Nanobody design against a BolA-related protein

Target, a BolA (bacterial stress-induced morphogen)-related protein from Opisthokonta, possibly a single domain of it: MSAVPPEALRSKLESGLVSFKHADIIDSSSGCGMSYSIVVVADDFEGLNTLKRNRLVNSILAEEIAQLHAFSQKTLTSAQYLAQGGKIAANP

Starting binder, a nanobody (VHH) of 112 residues: EVQLVESGGGLVQAGGSLRLSCVASGITFDSDGNAWYRQPPGNERDWVATIIDGDPYYADSVKGRFTVSRDNAKNTLYLQMNSLEPEDTATYYCWDYGARIWGQGTLVTVSS

Folding the sequences together gives this model.
């Protein structure tokens, strides 16, 4: 079974979301690269409901998700992330 | 080879209409999200419209004037632009989220 490195997810999120702002990527398989939980912040999500935001990410990460045992995501605009106490770098 | 090719741009008077097309090859537009962006002269690319699973979404500046649609049988994304204003002058780009690629762009110039 091939492990998916977190860098593979991050690279595709950064290149695939036109207004990418931030991602937290957590290996939920104790570092084995087989399960991930992510938070993705991008203003590409503005105006989209949760189902549509998640579909964009699924399109970007289709190859990686196909290799995982489990994948969960939380997709937020910048405003939503800040409202939940998140912090984005002072000068993005 | 994966490509997106935009066409349909040109010079139009304010109040006029244009329809842009973006034809894909090497990928299929069936499940991916697609978007139109535009780059006014000397400015950054701005979001115009996104279509995801048949549902369109628009920037406030174009709502009610522009319509995004996709014809999966022709593997083509469209942008119908009505009531054009000089502020709509830009190079318009097609974007595909799954393949993470841009087209080369098509220039729209709206004269007053």
């Amino acid at each position: 079974m091939s492990a998916v490195p977190p860098e593979a997810l991050r690279s595709k999120l950064e290149s695939g979301l036109v207004s990418f702002k931030h991602a937290d990527i957590i290996d939920s398989s104790s570092g084995c690269g087989m399960s991930y939980s992510i938070v993705v912040v991008a203003d590409d999500f503005e105006g989209l409901n949760t189902l549509k935001r998640n579909r964009l990410v699924n399109s970007i990460l289709a190859e990686e998700i196909a290799q995982l045992h489990a994948f969960s995501q939380k997709t937020l605009t910048s405003a939503q992330y800040l409202a939940q106490g998140g912090k984005i770098a002072a000068n993005p | 080879e994966v490509q997106l090719v935009e066409s349909g741009g040109g010079l139009v008077q304010a109040g006029g209409s244009l329809r842009l097309s973006c034809v894909a090859s090497g990928i299929t537009f069936d499940s991916d999200g697609n978007a139109w962006y535009r780059q006014p002269p000397g400015n950054e690319r701005d979001w115009v419209a996104t279509i995801i699973d048949g549902d369109p979404y628009y920037a406030d500046s174009v709502k009610g004037r522009f319509t995004v649609s996709r014809d999966n049988a022709k593997n083509t994304l469209y942008l119908q632009m009505n009531s054009l204003e000089p502020e709509d002058t830009a190079t318009y780009y097609c974007w595909d989220y799954g393949a993470r690629i841009w087209g080369q762009g098509t220039l729209v110039t709206v004269s007053s």

The site combines helical target residues (Lys12, Ser15, Gly16, Asp44, Lys52, Arg55, Leu56, Ser59 and Ile60) with loop residues (Leu17, Val18, Gly47 and Leu48). The binder's CDR2 starts out facing the stretch from Gly47 to Leu56, its CDR3 reaches from Lys12 across to Ile60, and its framework residues Tyr37 and Trp102 rest against target Val18. Numbering runs sequentially along each chain and follows no antibody scheme.

All structures and changes in binding described here are computed, and none is measured in the lab. Each round mutates the incumbent, the best design so far, and is compared with it.

Round 1 makes p.Ile52Tyr and p.Asp53Trp in CDR2, for a large predicted loss. In the incumbent, binder Ile52 lies against target Leu48, Lys52 and Leu56, while binder Asp53 forms salt bridges with target Lys52 and Arg55. The variant cannot be placed reliably on the target. Two bulky rings may crowd this patch, and neither supplies the negative charge that paired with it.

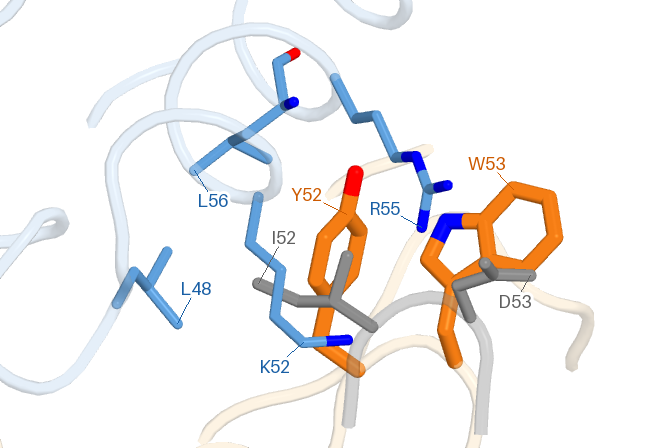
Mutations p.Ile52Tyr and p.Asp53Trp near target Leu48, Lys52, Arg55 and Leu56, with old side chains in gray, new ones in orange and target residues in blue. These views use one predicted model apiece and draw its polar contacts as dashes; some don't hold up in repeat predictions, and the text doesn't count them.

Round 2 pairs p.Asp55Trp with p.Tyr57Leu and ranks far lower. Binder Asp55 gives target Lys52 a second salt bridge, and binder Tyr57 covers target Gly47 and Leu48. With the acid removed and the ring replaced by a smaller branched chain, no dependable complex emerges. Either change could be responsible.

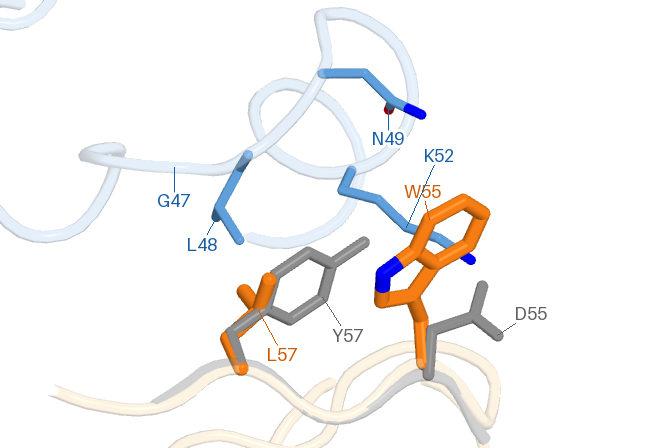
Mutations p.Tyr57Leu and p.Asp55Trp, with the variant laid onto the earlier design's pose, near target Gly47, Leu48, Asn49 and Lys52.

In round 3, p.Asp32Asn and p.Asp55Tyr bring a predicted loss. CDR1 position 32 goes from grazing target Ser59 to hydrogen bonding with it. Binder Tyr55 still leans on target Lys52 but cannot form a salt bridge. The new hydrogen bond probably fails to make up for the missing charge pair.

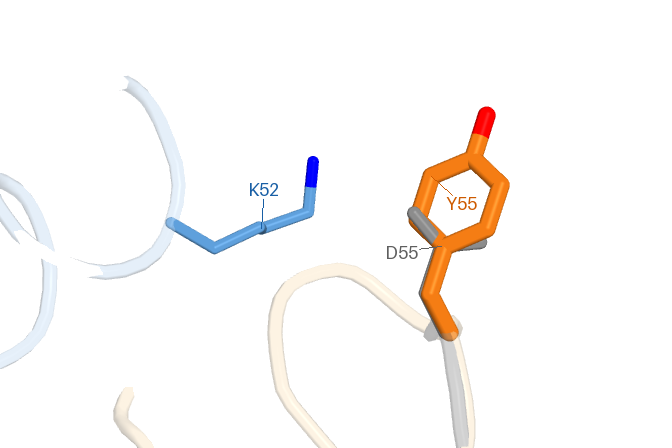
Mutation p.Asp55Tyr beside target Lys52.

With p.Asp55Arg and p.Tyr57Ser, round 4 falls far below the incumbent. The variant has no trustworthy binding position, so any explanation rests on the old contacts. Arginine would put a positive charge where aspartate paired with target Lys52, and serine is probably too small to cover target Gly47 and Leu48.

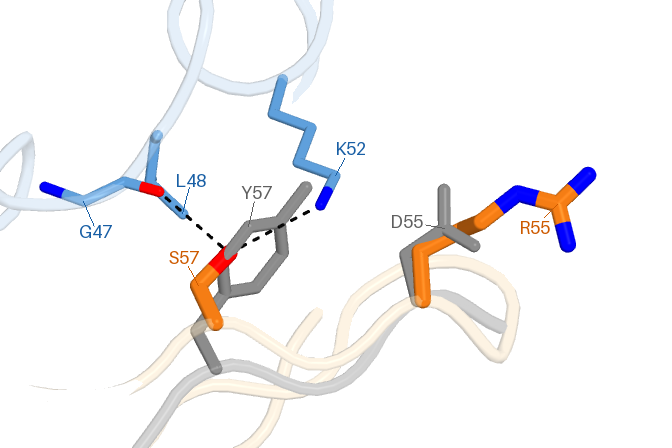
Mutations p.Tyr57Ser and p.Asp55Arg near target Gly47, Leu48 and Lys52.

Round 5 combines p.Asp53Gly and p.Asp55Tyr, and the design ranks lower. Binder Gly53 only brushes target Arg55, and binder Tyr55 touches target Lys52 without neutralizing it, so all the CDR2 salt bridges are gone. Elsewhere, binder Ser31 gains hydrogen bonds to target Arg55 and binder Asp32 settles against target Ser59, while binder Tyr97 slips off target Ile60. The extra CDR1 contacts appear to be a poor exchange for the acids.

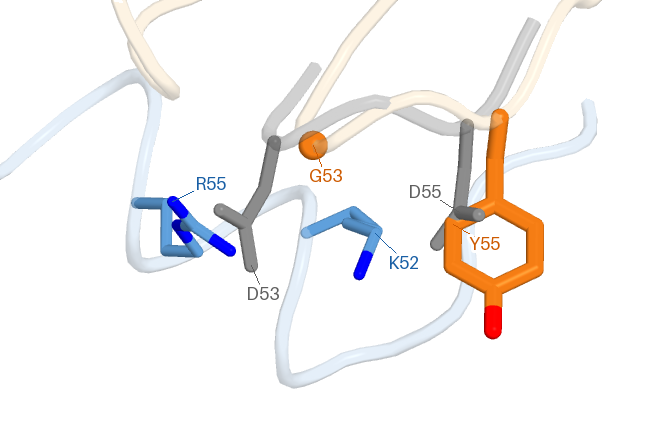
Mutations p.Asp53Gly and p.Asp55Tyr facing target Lys52 and Arg55.

Round 6 introduces p.Ser31Ala and p.Ile52Val, leaving predicted binding about the same. Binder Ala31 skims target Ser59 just as the serine does. Binder Val52 no longer reaches target Leu48, but it stays against target Lys52 and Leu56 and makes a backbone hydrogen bond with that lysine. A slightly shorter branched hydrophobe thus seems acceptable here. The starting design remains the incumbent.

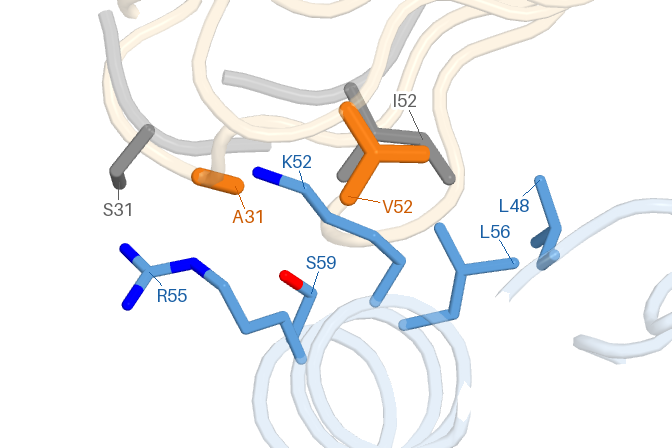
Mutations p.Ile52Val and p.Ser31Ala with target Leu48, Lys52, Arg55, Leu56 and Ser59.

For round 7, p.Tyr57Phe and p.Tyr97His give a large predicted loss. Binder Phe57 keeps target Leu48 and trades Gly47 for Lys52. In CDR3, Tyr97 contacts target Leu17, Asp44, Leu56 and Ile60 and hydrogen bonds to Asp44. Its histidine replacement loses Leu17 and bonds to the backbone of target Gly16 instead of Asp44. Tyrosine may suit this spot because it offers both a broad ring for the hydrophobic residues and a hydroxyl for the acid, although the change at position 57 could also contribute.

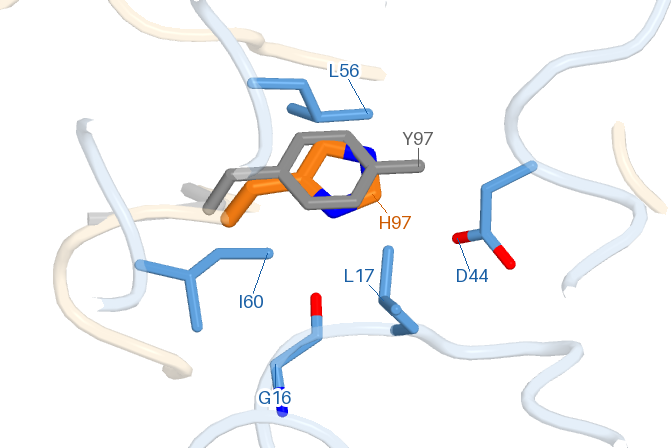
Mutation p.Tyr97His among target Gly16, Leu17, Asp44, Leu56 and Ile60.

Round 8 changes CDR3 with p.Tyr97Gly and p.Arg100Leu and ranks far lower. In the incumbent, binder Arg100 lies along target Lys12 and Gly16 and hydrogen bonds to target Ser15, despite sharing the nearby lysine's positive charge. Neither replacement holds a lasting contact, and the binder adopts a different pose. This suggests that the two original side chains together help fix its orientation.

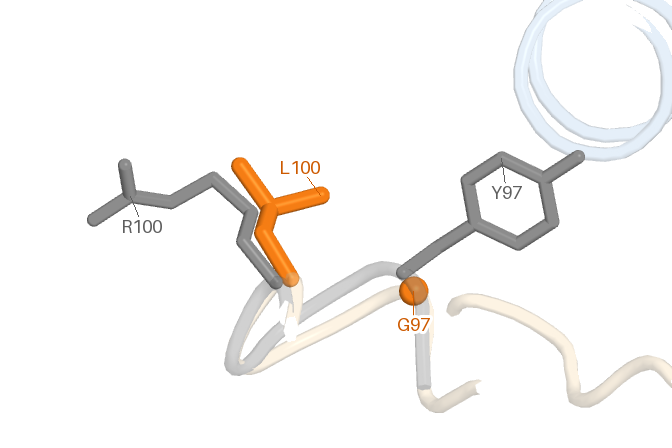
Mutations p.Tyr97Gly and p.Arg100Leu, with the old binder laid onto the new pose and no target residue close enough to draw.

In round 9, p.Asp32Phe and p.Trp95Tyr leave the ranking essentially unchanged. Binder Phe32 rests against target Arg55 and Ser59, where the aspartate has only a glancing contact. Binder Trp95 covers target Gly16 and Val18, and Tyr95 keeps the Val18 contact while hydrogen bonding to the Gly16 backbone. Another aromatic can apparently do this job, but the pair offers no advantage and is not kept.

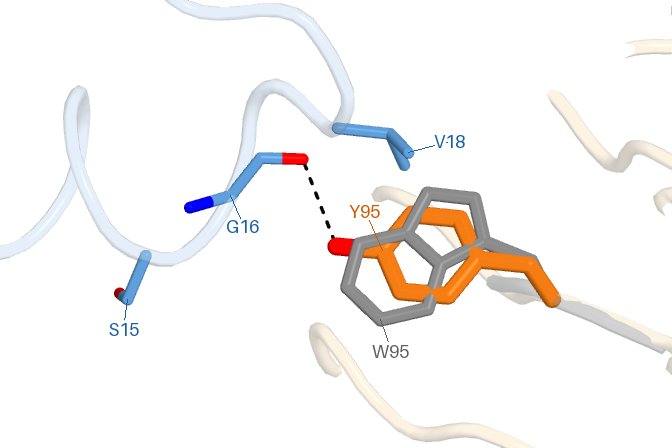
Mutation p.Trp95Tyr beside target Ser15, Gly16 and Val18.

Round 10, with p.Asp32Trp and p.Gly33Ser, comes out about level with the incumbent. Binder Trp32 finds no stable partner on the target. Position 33 goes from lightly touching target Leu56 and Ser59 to hydrogen bonding with Ser59. There seems to be room for a small side chain at 33, though the added bond brings no net predicted gain in this pair.

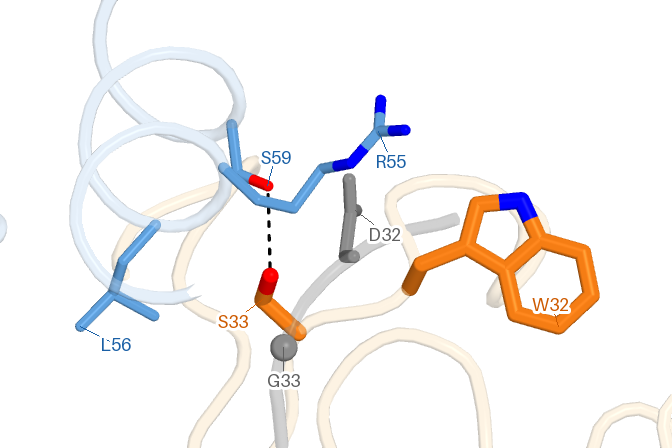
Mutations p.Gly33Ser and p.Asp32Trp near target Arg55, Leu56 and Ser59.

Round 11 tests p.Asp53Gly with p.Gly98Leu, and the result is a predicted loss. Binder Leu98 makes fuller contact with target Ser59 than the glycine does. Binder Gly53, however, keeps only faint contact with target Lys52 and Arg55 and forms neither salt bridge. A leucine against a small polar residue is probably worth less than those charge pairs.

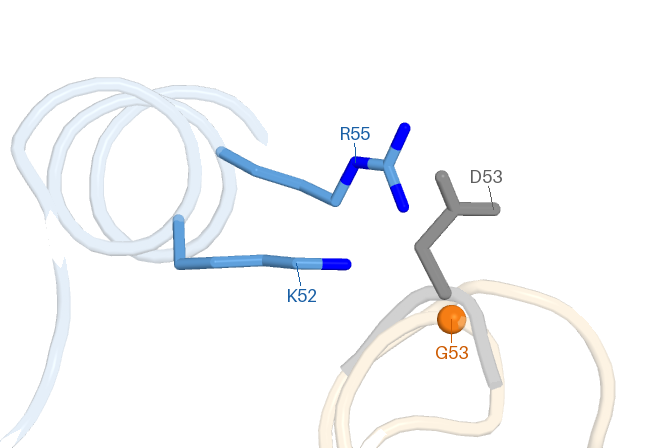
Mutation p.Asp53Gly facing target Lys52 and Arg55.

The round 12 design, carrying p.Asp53Thr and p.Tyr57Gln, ranks lower. Binder Thr53 still sits against target Arg55 but loses both salt bridges, and binder Gln57 keeps target Gly47 while letting go of Leu48. The loss may reflect a neutral group being a weak substitute for the acid, an amide being a weak substitute for the ring, or both.

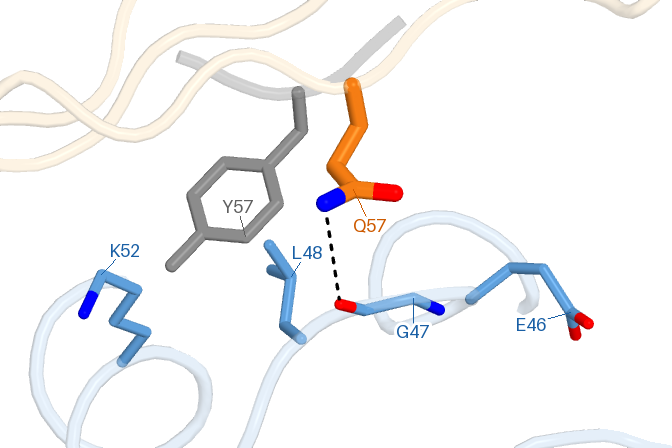
Mutation p.Tyr57Gln near target Glu46, Gly47, Leu48 and Lys52.

Round 13 makes p.Asp32Leu and p.Trp95Leu, and predicted binding drops sharply. No convincing docked arrangement is found. Position 32 has little contact to lose and accepts large hydrophobes in rounds 9 and 10, so suspicion falls on position 95. Leucine may lack the flat surface that tryptophan or tyrosine presents to target Gly16 and Val18.

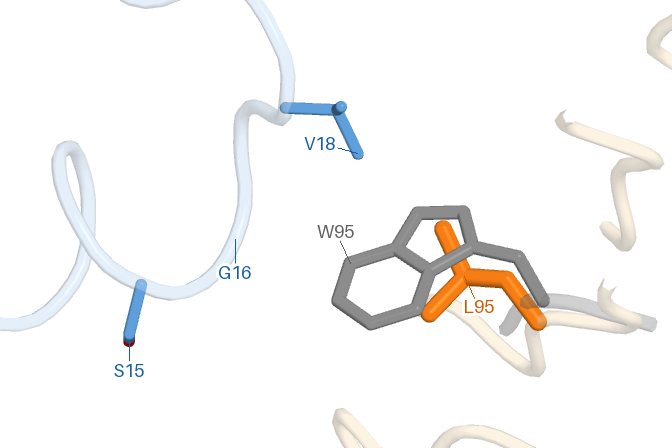
Mutation p.Trp95Leu beside target Ser15, Gly16 and Val18.

In round 14, p.Gly98Gln and p.Arg100Tyr produce a large predicted loss. The variant's placement is too uncertain to read contacts from. Removing binder Arg100 relieves its like-charge approach to target Lys12, but also takes away the side chain that reaches Ser15 and Gly16. Alternatively, a side chain at 98, where glycine just grazes target Ser59, may disturb the CDR3 loop.

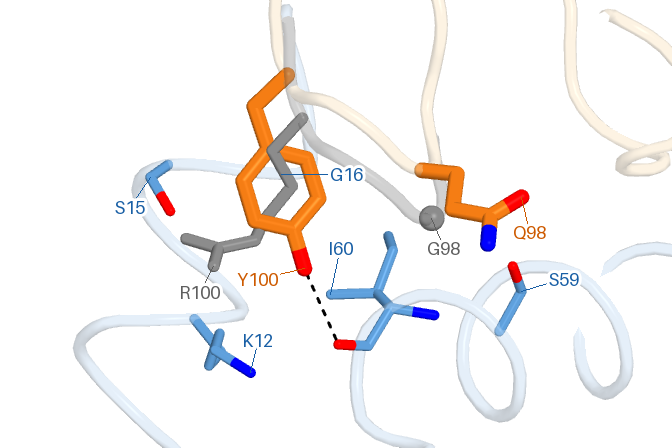
Mutations p.Arg100Tyr and p.Gly98Gln with target Lys12, Ser15, Gly16, Ser59 and Ile60.

Round 15 puts p.Asp30Glu and p.Gly33Pro into CDR1, for a predicted gain. Position 30 has no persistent target contact with either acid. Binder Pro33 nestles against target Arg55, Leu56 and Ser59, where glycine only skims the last two. Binder Ser31 also gains a backbone hydrogen bond to target Arg55, while binder Tyr97 loses touch with target Leu17. Proline may fill space against the helix and stiffen the loop in ways that the serine of round 10 does not, though its share of the gain is not isolated. Both mutations are carried forward in the new incumbent.

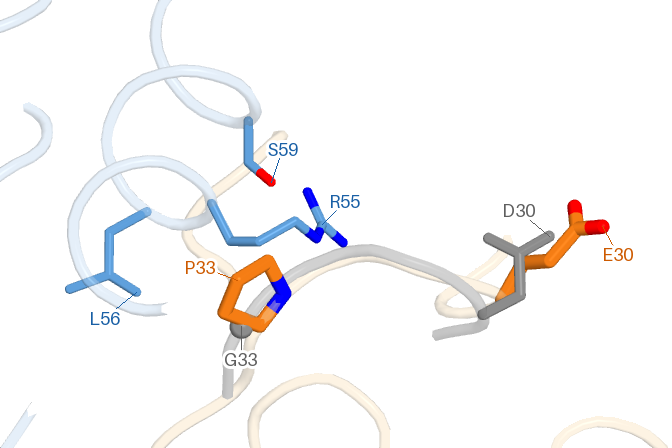
Mutations p.Gly33Pro and p.Asp30Glu near target Arg55, Leu56 and Ser59.

Round 16 adds p.Phe29Leu and p.Gly54Glu, and the design ranks higher than that incumbent. Neither position holds a regular target contact before or after, and binder Pro33 loses its contact with target Ser59, so the contacts do not explain the gain. An extra acid in CDR2 might complement target Lys52 and Arg55 at a distance, but that is conjecture. Both mutations are kept.

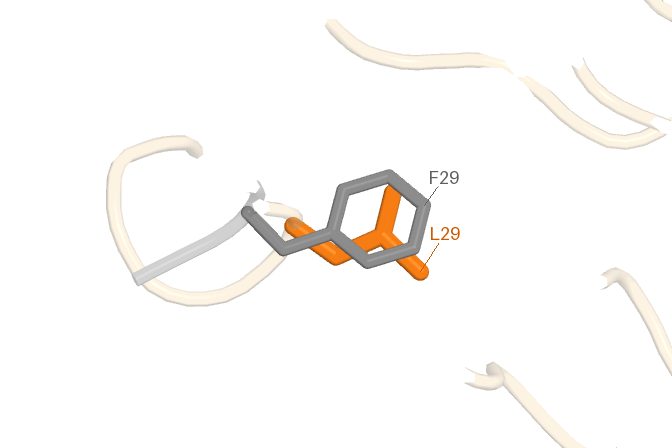
Mutation p.Phe29Leu, with no target residue close enough to draw.

The best design overall is that of round 16, carrying p.Phe29Leu, p.Asp30Glu, p.Gly33Pro and p.Gly54Glu. It ranks far higher than the start, and its interface is predicted with confidence.

Final sequence: EVQLVESGGGLVQAGGSLRLSCVASGITLESDPNAWYRQPPGNERDWVATIIDEDPYYADSVKGRFTVSRDNAKNTLYLQMNSLEPEDTATYYCWDYGARIWGQGTLVTVSS

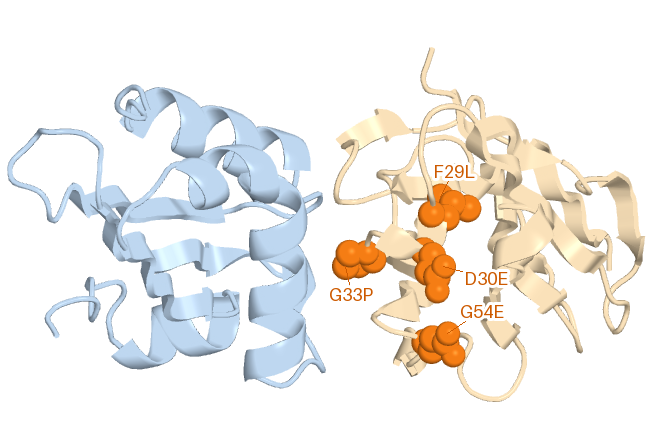
The whole final complex, with the target in pale blue, the binder in pale orange and the side chains that differ from the start as orange spheres.

Against this target, the predictions favor aspartates at binder positions 53 and 55 to pair with the basic patch of target Lys52 and Arg55. Beside them, they favor a branched hydrophobe at 52 against target Leu56 and a tyrosine at 57 over target Leu48. In CDR3, the preferred pattern is Tyr97 joining target Asp44, Leu56 and Ile60, an aromatic at 95 over target Gly16 and Val18, and Arg100 reaching target Ser15. Framework Tyr37 and Trp102 also contact Val18 but are never varied. CDR1 looks more adaptable, and the higher-ranking designs place Pro33 against target Arg55 and Leu56.

The changes to avoid, according to the predictions, are removing or reversing the CDR2 negative charges, crowding positions 52 and 53 with rings, and giving up the aromatics at 57, 95 and 97 or the arginine at 100. Extra contact with target Ser59 does not reliably help. Because every mutation is tested in a pair, these preferences for individual positions remain inferences.